Shaping a nanobody against a DNA alkylation repair enzyme

The target is a DNA alkylation repair enzyme from Aerococcus viridans, or possibly one domain of it.

Target sequence: MDALVKTIGYLVHKNPGLKSEMVAWSLSDNIWLKRTSMIHQLGMKGQTDTILLAETCENCLHTDEFFINKGMGWILRDYAKTNQTWVENFLKNHESDLSNLTWREATKYFYLEKNQI

The binder is a nanobody, whose three variable loops are called CDR1, CDR2 and CDR3.

Starting sequence: QVQLQESGGGLVQAGGSLRLSCAVSGSTISTNFMDWYRQAPGKQRELVASLAPRLLAFYADSVKGRFTITRDNAKNTVYLQMNSLKPEDTAVYYCHAIRYSRDDPDDEYQYWGQGTQVTVSS

Modelled complex:
């Protein structure tokens, strides 16, 4: 499934009209579609569409589903490598709605020294 | 050796306040996630509040707006301020420290305190 995620991310980046499909996937009853709607931007760094990221994550709140909450934590942790302040603001703005799993995974490496190799 | 010692528990009437303390020795708290968990009789231990190495905090839904987790780095101590207490907050409260490492699994650890009893009477 993760190999398909990179392909989907490339296609959405090259075809912005597909962003509306990612929003629709984030509202789906399908766990995999919801997860992919968030994580298709893995590795996009400065090319991340933060409006799309926020919207897809917001549509995936309010669930006990492990794979959704873990996926949200993953994309937020990944994007924090590029813009930690944005992720911090997102987490604070949604503190009442986030799962502990998402919060802990997103923040796992916050504030660690850059060269803790 | 890292040691966590809770204090500040006790008996309080509903609507009252308590402040729990967790004094840490053997490690600086600035590099740890510091958590409070609680366990009521017959229930599973549950996360109450978590404080990332800096200022970002997370709270369980049942305590949001009533409980506040803070740290005092000079005293190497973490606090849980509990306001508007309810009988359902009655539990043993545990301090928990965890340190993650991106690069060295031997630099990761976690430790638990022995717990402090909080009893809220109606």
């Amino acid at each position: 499934m993760d190999a398909l995620v990179k392909t989907i991310g490339y296609l959405v980046h090259k075809n912005p009209g597909l962003k509306s499909e990612m929003v629709a996937w984030s509202l789906s009853d399908n766990i995999w579609l919801k997860r992919t709607s968030m994580i298709h931007q893995l590795g996009m760094k400065g090319q991340t569409d933060t409006i799309l990221l926020a919207e897809t994550c917001e549509n995936c709140l309010h669930t006990d589903e492990f794979f959704i909450n873990k996926g949200m934590g993953w994309i937020l942790r990944d994007y924090a490598k590029t813009n930690q302040t944005w992720v911090e603001n997102f987490l604070k703005n949604h503190e009442s709605d986030l799962s502990n799993l998402t919060w802990r995974e997103a923040t796992k490496y916050f504030y660690l020294e850059k060269n803790q190799i | 050796q890292v040691q966590l010692q809770e204090s500040g528990g006790g008996l309080v009437q509903a609507g009252g306040s308590l402040r729990l303390s967790c004094a840490v020795s053997g490690s600086t708290i600035s590099t740890n996630f510091m958590d409070w968990y609680r366990q009521a009789p017959g229930k599973q231990r549950e996360l109450v509040a978590s404080l990332a190495p800096r200022l970002l905090a997370f709270y369980a839904d049942s305590v949001k707006g009533r409980f506040t987790i803070t740290r005092d780095n000079a005293k190497n101590t973490v606090y849980l301020q509990m306001n508007s207490l309810k009988p359902e907050d009655t539990a043993v409260y545990y301090c928990h420290a965890i340190r993650y490492s991106r690069d060295d699994p031997d630099d990761e650890y976690q430790y638990w305190g022995q717990g402090t009893q909080v009893t809220v009477s109606s």

The site is mostly helical and runs from target K70 to the end of the chain, mixing charged, aromatic and aliphatic side chains. Numbering is sequential along each chain and follows no antibody scheme. All structures and outcomes here are computed, not measured. Each mutant is compared with its parent, the best design so far. The first parent is the starting nanobody, which cannot be placed reliably on the target.

As a result of R102L in CDR3, predicted affinity decreases. The change trades a positive charge for a hydrophobic side chain, but neither design has a dependable pose, so contacts cannot explain the loss. The parent stays.

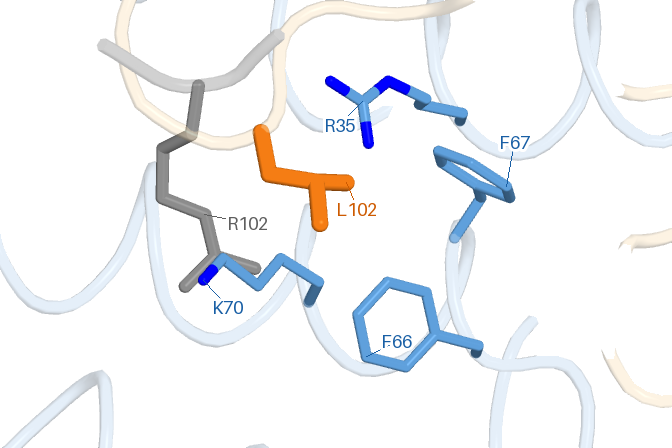
R102L near target R35, F66, F67 and K70, with the old binder laid onto the new pose; close-ups show old side chains gray, new ones orange and target residues blue. Here and below, any dashes link polar atoms that lie close in one sampled model; the text goes by what most predictions agree on, which may be fewer bonds.

The mutant with R54G, F58R and Q110H shows a gain in predicted affinity. A credible pose appears, in which binder R58 in CDR2 hydrogen-bonds to the backbone of target E95, L98 and S99 and rests against L98 and W103. Arginine suits such a spot because it can donate to several carbonyls at once. Binder G54 only grazes target Y111, and binder H110 makes no lasting contact. The new arginine is a plausible cause, though no mutant isolates it. All three changes carry forward.

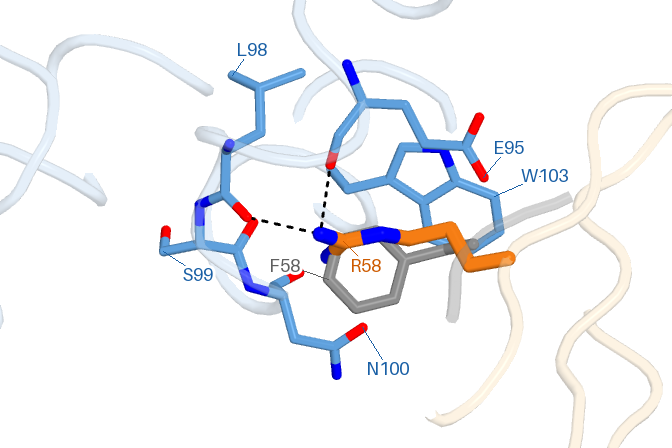
F58R with target E95, L98, S99, N100 and W103.

For the F33E mutant, computed affinity falls sharply relative to the parent. Binder F33 in CDR1 lies against target W103, R104, T107 and K108, and with glutamate there the pose becomes uncertain. The nearby positive charges might seem to invite an acid, but the position probably needs nonpolar packing more.

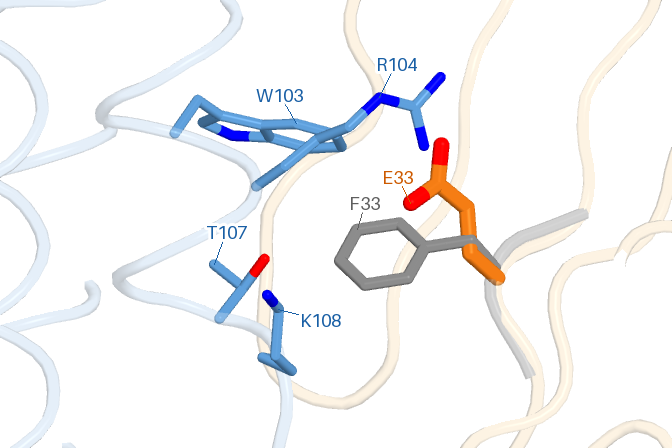
F33E laid onto the parent's pose, with target W103, R104, T107 and K108.

In mutant A57T, predicted binding is enhanced. Either residue at this CDR2 position only brushes target E95 and W103, but the neighbouring binder L56 gains packing against target E88. The branched threonine may help indirectly by adjusting the loop. This becomes the parent.

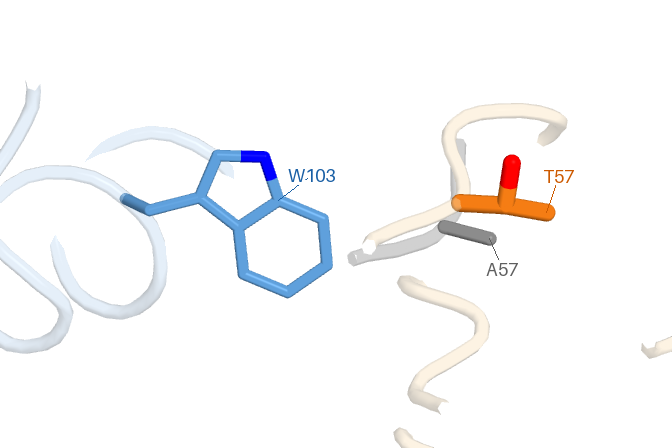
A57T beside target W103.

As a result of L56H, T57G and Y59D in CDR2, predicted affinity decreases greatly. In the parent, binder L56 sits against target E88 and L91, while binder T57 and Y59 make only glancing contacts. The mutant has no reliable pose. Lost hydrophobic packing, a looser backbone and an acid near target E95 could each contribute.

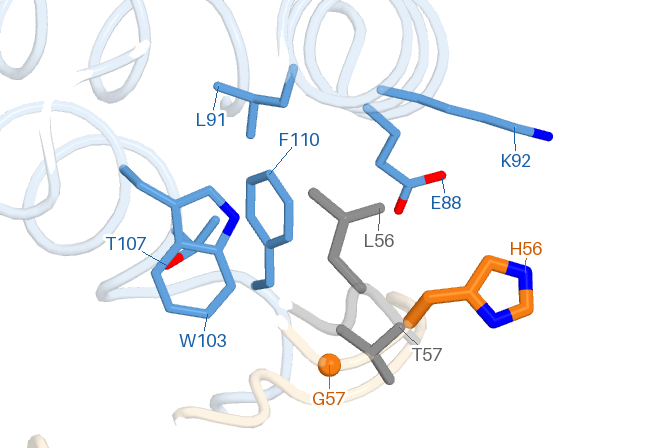
L56H and T57G with target E88, L91, K92, W103, T107 and F110.

Mutant Y109E, modelled against the target, shows essentially no change in affinity. This binder CDR3 position has no steady partner as either tyrosine or glutamate, which probably explains its tolerance. Some CDR2 packing against target E95, F110 and L112 disappears at no clear cost. The change is not kept.

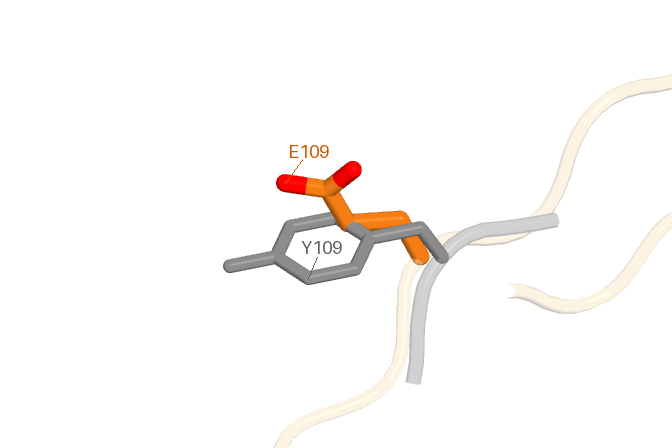
Binder Y109E, with no target residue close enough to draw.

For the mutant combining A52I, T57V and R102W, expected affinity falls steeply. Binder A52 in CDR2 fits against target W103 and T107, whereas binder T57 and R102 touch the target only lightly. No convincing pose survives. Isoleucine may be too large for the alanine's space, though the other changes could share the blame.

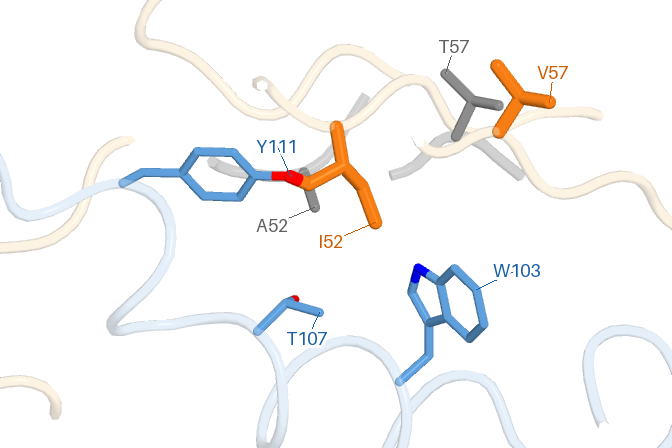
A52I and T57V with target W103, T107 and Y111.

In mutant F33L, modelled binding is enhanced. Leucine keeps the packing against target W103 and R104 and gives up T107 and K108. Binder T31 now meets target Y111, binder Y37 hydrogen-bonds to target R104, and binder T57 makes a backbone hydrogen bond to target K92, although some CDR2 packing is lost. Read alongside F33E, this suggests that the position wants a hydrophobic residue, and that a smaller one lets its neighbours settle. The change carries forward.

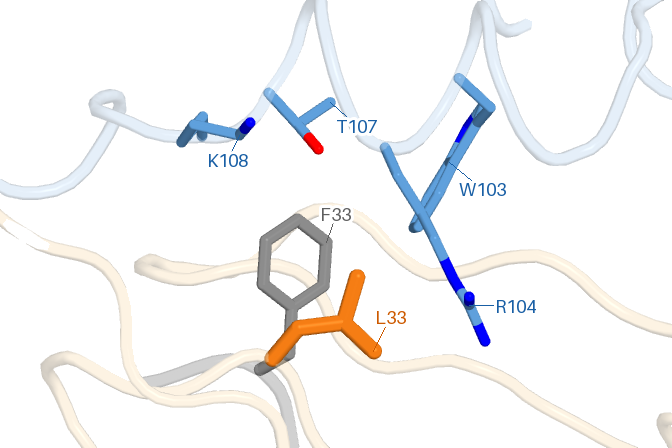
F33L with target W103, R104, T107 and K108.

As a result of P105I in CDR3, computed affinity decreases. Isoleucine retains the proline's packing against target R77 and Y109 and its backbone hydrogen bond to K108, and even adds packing there. However, binder S101 loses its backbone hydrogen bond to target Y109, so a shift in loop shape may outweigh the added contact.

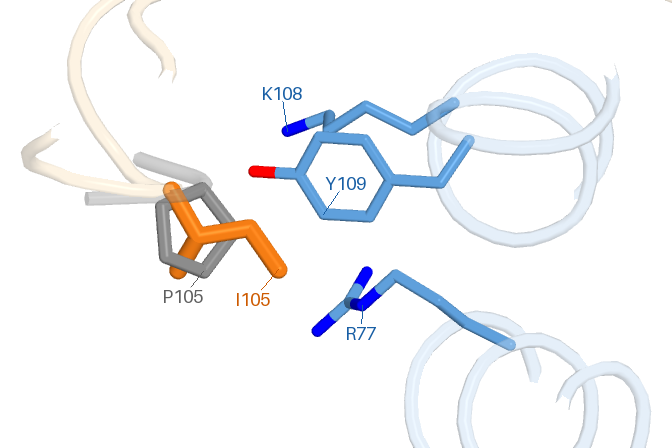
P105I with target R77, K108 and Y109.

The mutant with L33D, S50Y and L56I shows a large loss in predicted affinity. All three parent residues lie against target W103, with binder L33 also meeting target R104 and binder L56 meeting target L91. The mutant cannot be placed with confidence. The acid at position 33 recalls F33E, but a bulky tyrosine or a differently branched isoleucine could also spoil the fit.

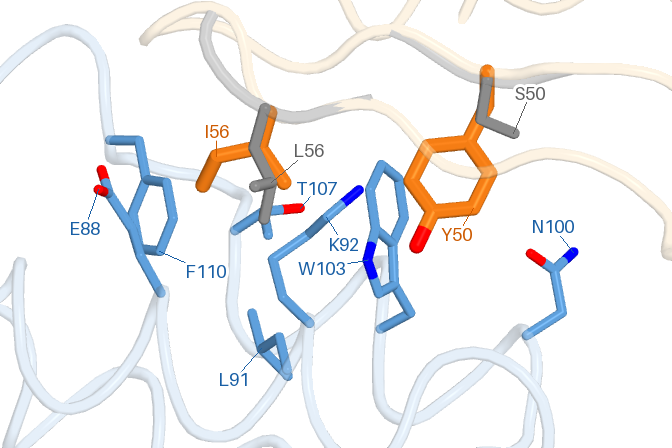
L56I and S50Y laid onto the parent's pose, with target E88, L91, K92, N100, W103, T107 and F110.

For the L55G mutant, predicted affinity stays about level with the parent's. Neither residue holds a contact with the target, so this side chain seems dispensable despite lying in CDR2. A close approach of like charges, binder D106 and target E105, goes away without evident benefit. The parent keeps its leucine.

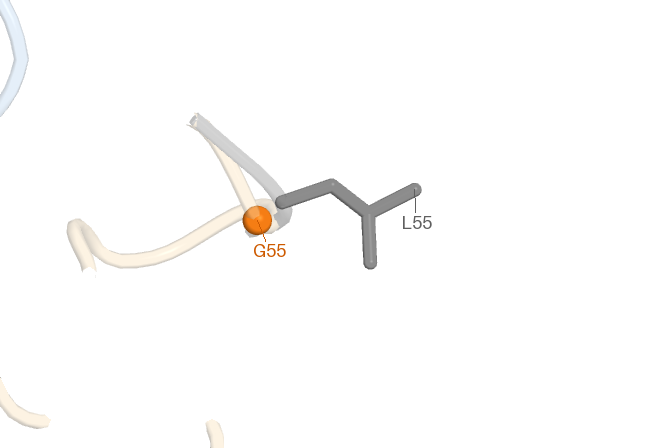
L55G, with no target residue close enough to draw.

In the mutant with A52I, R58H and D106N, expected binding is greatly diminished. The pose becomes uncertain, and each change falls on a working contact. Isoleucine again adds bulk against target W103 and T107. Histidine probably lacks the arginine's reach to the backbone of target E95 and L98. Asparagine removes the charge near target E105, but also the salt bridge to target K70. Their effects cannot be separated.

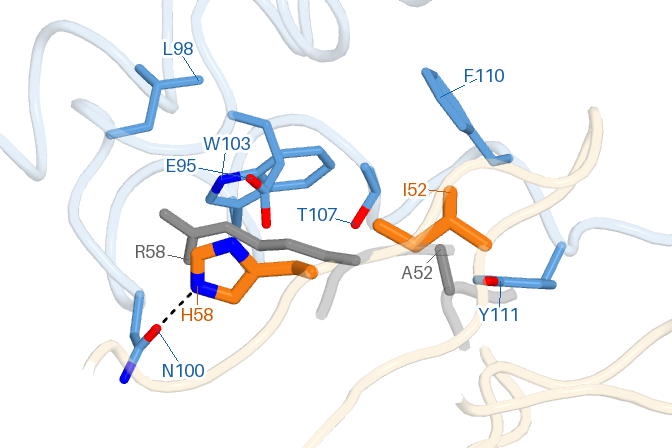
R58H and A52I with target E95, L98, N100, W103, T107, F110 and Y111.

As a result of S50R, modelled affinity decreases sharply. The small binder S50 in CDR2 lies directly against target W103, and with arginine the nanobody finds no trustworthy placement. The likely reason is that a long, charged side chain has no room here beside the tryptophan ring.

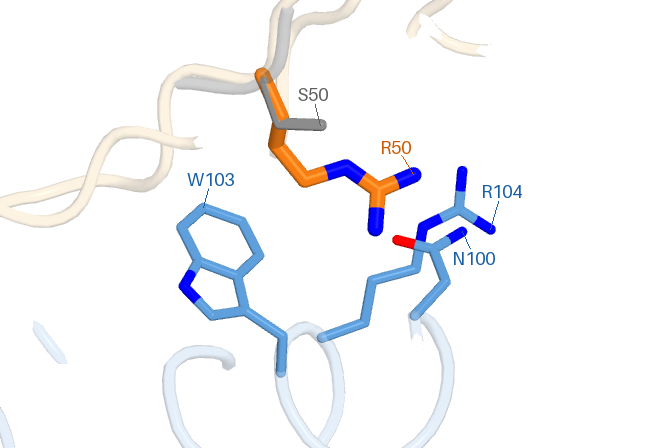
S50R laid onto the parent's pose, with target N100, W103 and R104.

The mutant with G54L, Y59W and Y100L shows a heavy loss in computed affinity. In the parent, binder G54 skims target Y111, binder Y59 makes a backbone hydrogen bond to target E95, and binder Y100 in CDR3 leans on target K108. No dependable pose remains. Extra bulk in CDR2 or the missing aromatic ring in CDR3 could be responsible.

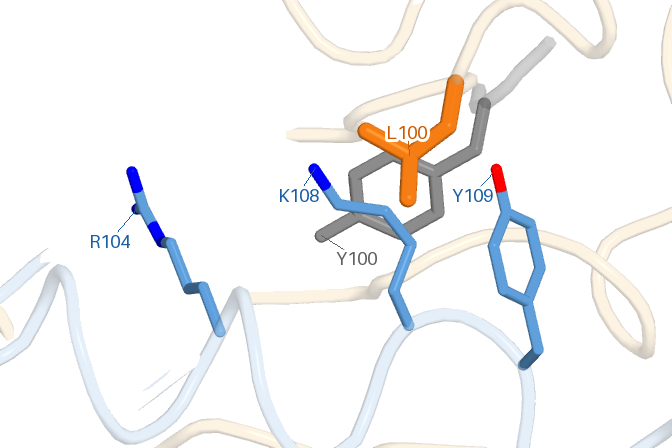
Y100L laid onto the parent's pose, with target R104, K108 and Y109.

For the mutant combining S50M, P53Y and G54F, predicted affinity falls far below the parent's. Binder S50 rests on target W103, while binder P53 and, more lightly, G54 meet target Y111. All three become large residues, and the pose is no longer reliable. Crowding is a reasonable inference, although replacing proline and glycine may also reshape CDR2.

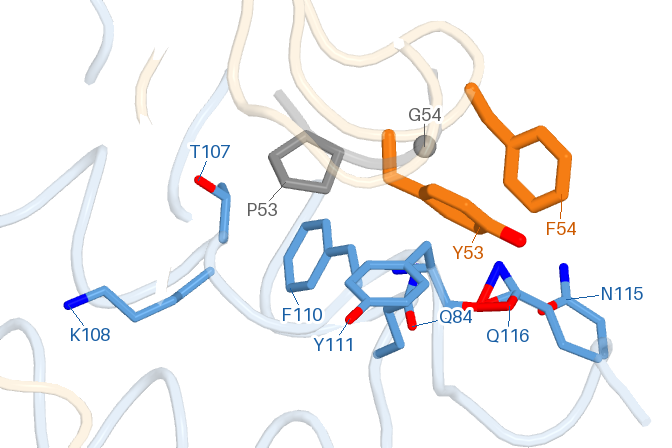
P53Y and G54F laid onto the parent's pose, with target Q84, T107, K108, F110, Y111, N115 and Q116.

In mutant R102H, modelled binding is diminished. The arginine in CDR3 only grazes target Y109, whereas histidine hydrogen-bonds to target Y111 and packs against it. These contacts do not explain the loss, a reminder that a new hydrogen bond need not improve a design.

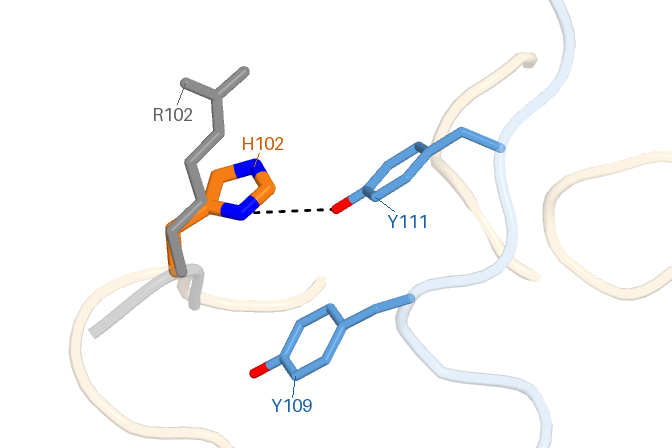
R102H with target Y109 and Y111.

As a result of R102E, expected affinity decreases. Glutamate merely brushes target Y109 and Y111. Farther away, binder L56 regains target E88, but binder L33, S50 and A52 all lose their packing on target W103. Since leucine, histidine and glutamate each fare worse here, the arginine may contribute through its charge or its influence on the loop.

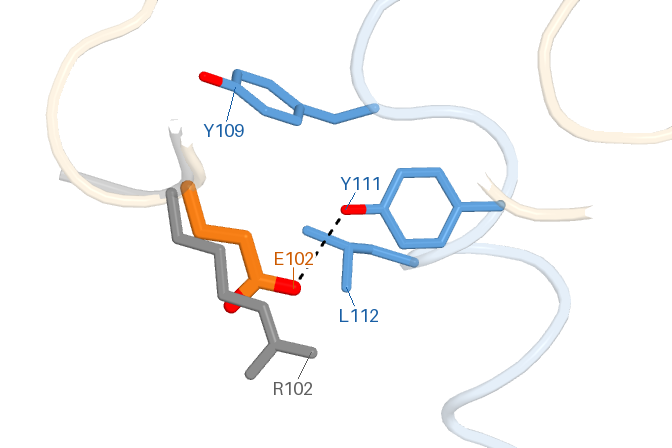
R102E with target Y109, Y111 and L112.

The mutant with Y59N, P105Q and E108N shows a gain in predicted affinity. Binder N59 keeps the backbone hydrogen bond to target E95, while binder Q105 gives up the proline's contacts and only skims target W74. In the parent, binder E108 in CDR3 forms a salt bridge with target K108 but sits near the like charge of target E105; asparagine hydrogen-bonds to that glutamate instead.

Elsewhere, binder S50 gains a hydrogen bond to target W103, and binder P53 settles against target T107 and K108. Binder S101 loses its bond to target Y109, and binder D106 leaves both target K70 and E105. Less repulsion and a closer CDR2 fit may outweigh the lost bonds, but no single change can take the credit. All three are kept.

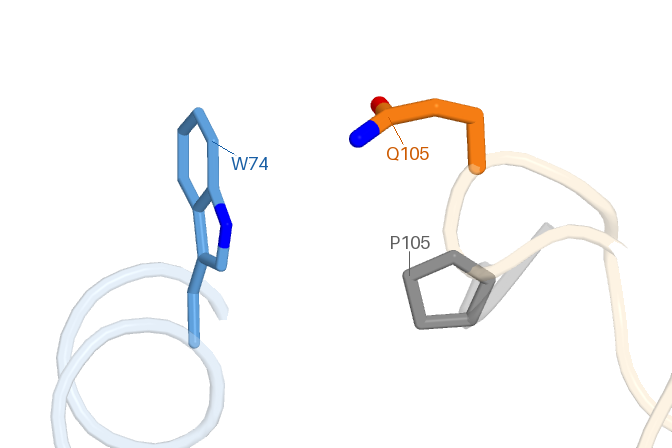
P105Q near target W74, with the old binder laid onto the new pose.

This last mutant is the best design overall, with a confidently modelled interface and far better predicted binding than the start. It carries F33L, R54G, A57T, F58R, Y59N, P105Q, E108N and Q110H.

Final sequence: QVQLQESGGGLVQAGGSLRLSCAVSGSTISTNLMDWYRQAPGKQRELVASLAPGLLTRNADSVKGRFTITRDNAKNTVYLQMNSLKPEDTAVYYCHAIRYSRDDQDDNYHYWGQGTQVTVSS

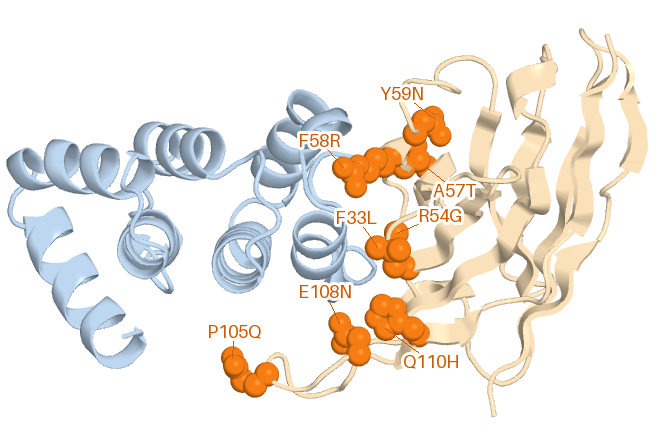
The final complex, with the target pale blue, the binder pale orange and side chains that differ from the start as orange spheres.

The predictions favor a binder that fits closely around target W103, R104, T107 and K108. On the binder, that means a hydrophobic residue at 33, with leucine preferred to phenylalanine, and small residues at 50 and probably 52. Leucine at 56 supplies nonpolar packing, threonine is preferred to alanine at 57, and arginine at 58 reaches the backbone of target E95 and L98.

Polar contacts surround this core, although most are not tested by mutation. Binder D35 and Y37 engage target R104, binder K64 pairs with target E95, and binder D104 pairs with target R77 and K108. Binder Y100 lies along target R104 and K108. The predictions also favor keeping arginine at binder 102 and, less certainly, a neutral amide at binder 108, facing target E105.

The changes to avoid, by these predictions, are an acid at binder 33 and a large side chain at 50. Added bulk at 52 to 54 is also suspect, though it appears only alongside other changes. Binder positions 55 and 109 hold no steady contact and tolerate the changes tried, without predicted gain.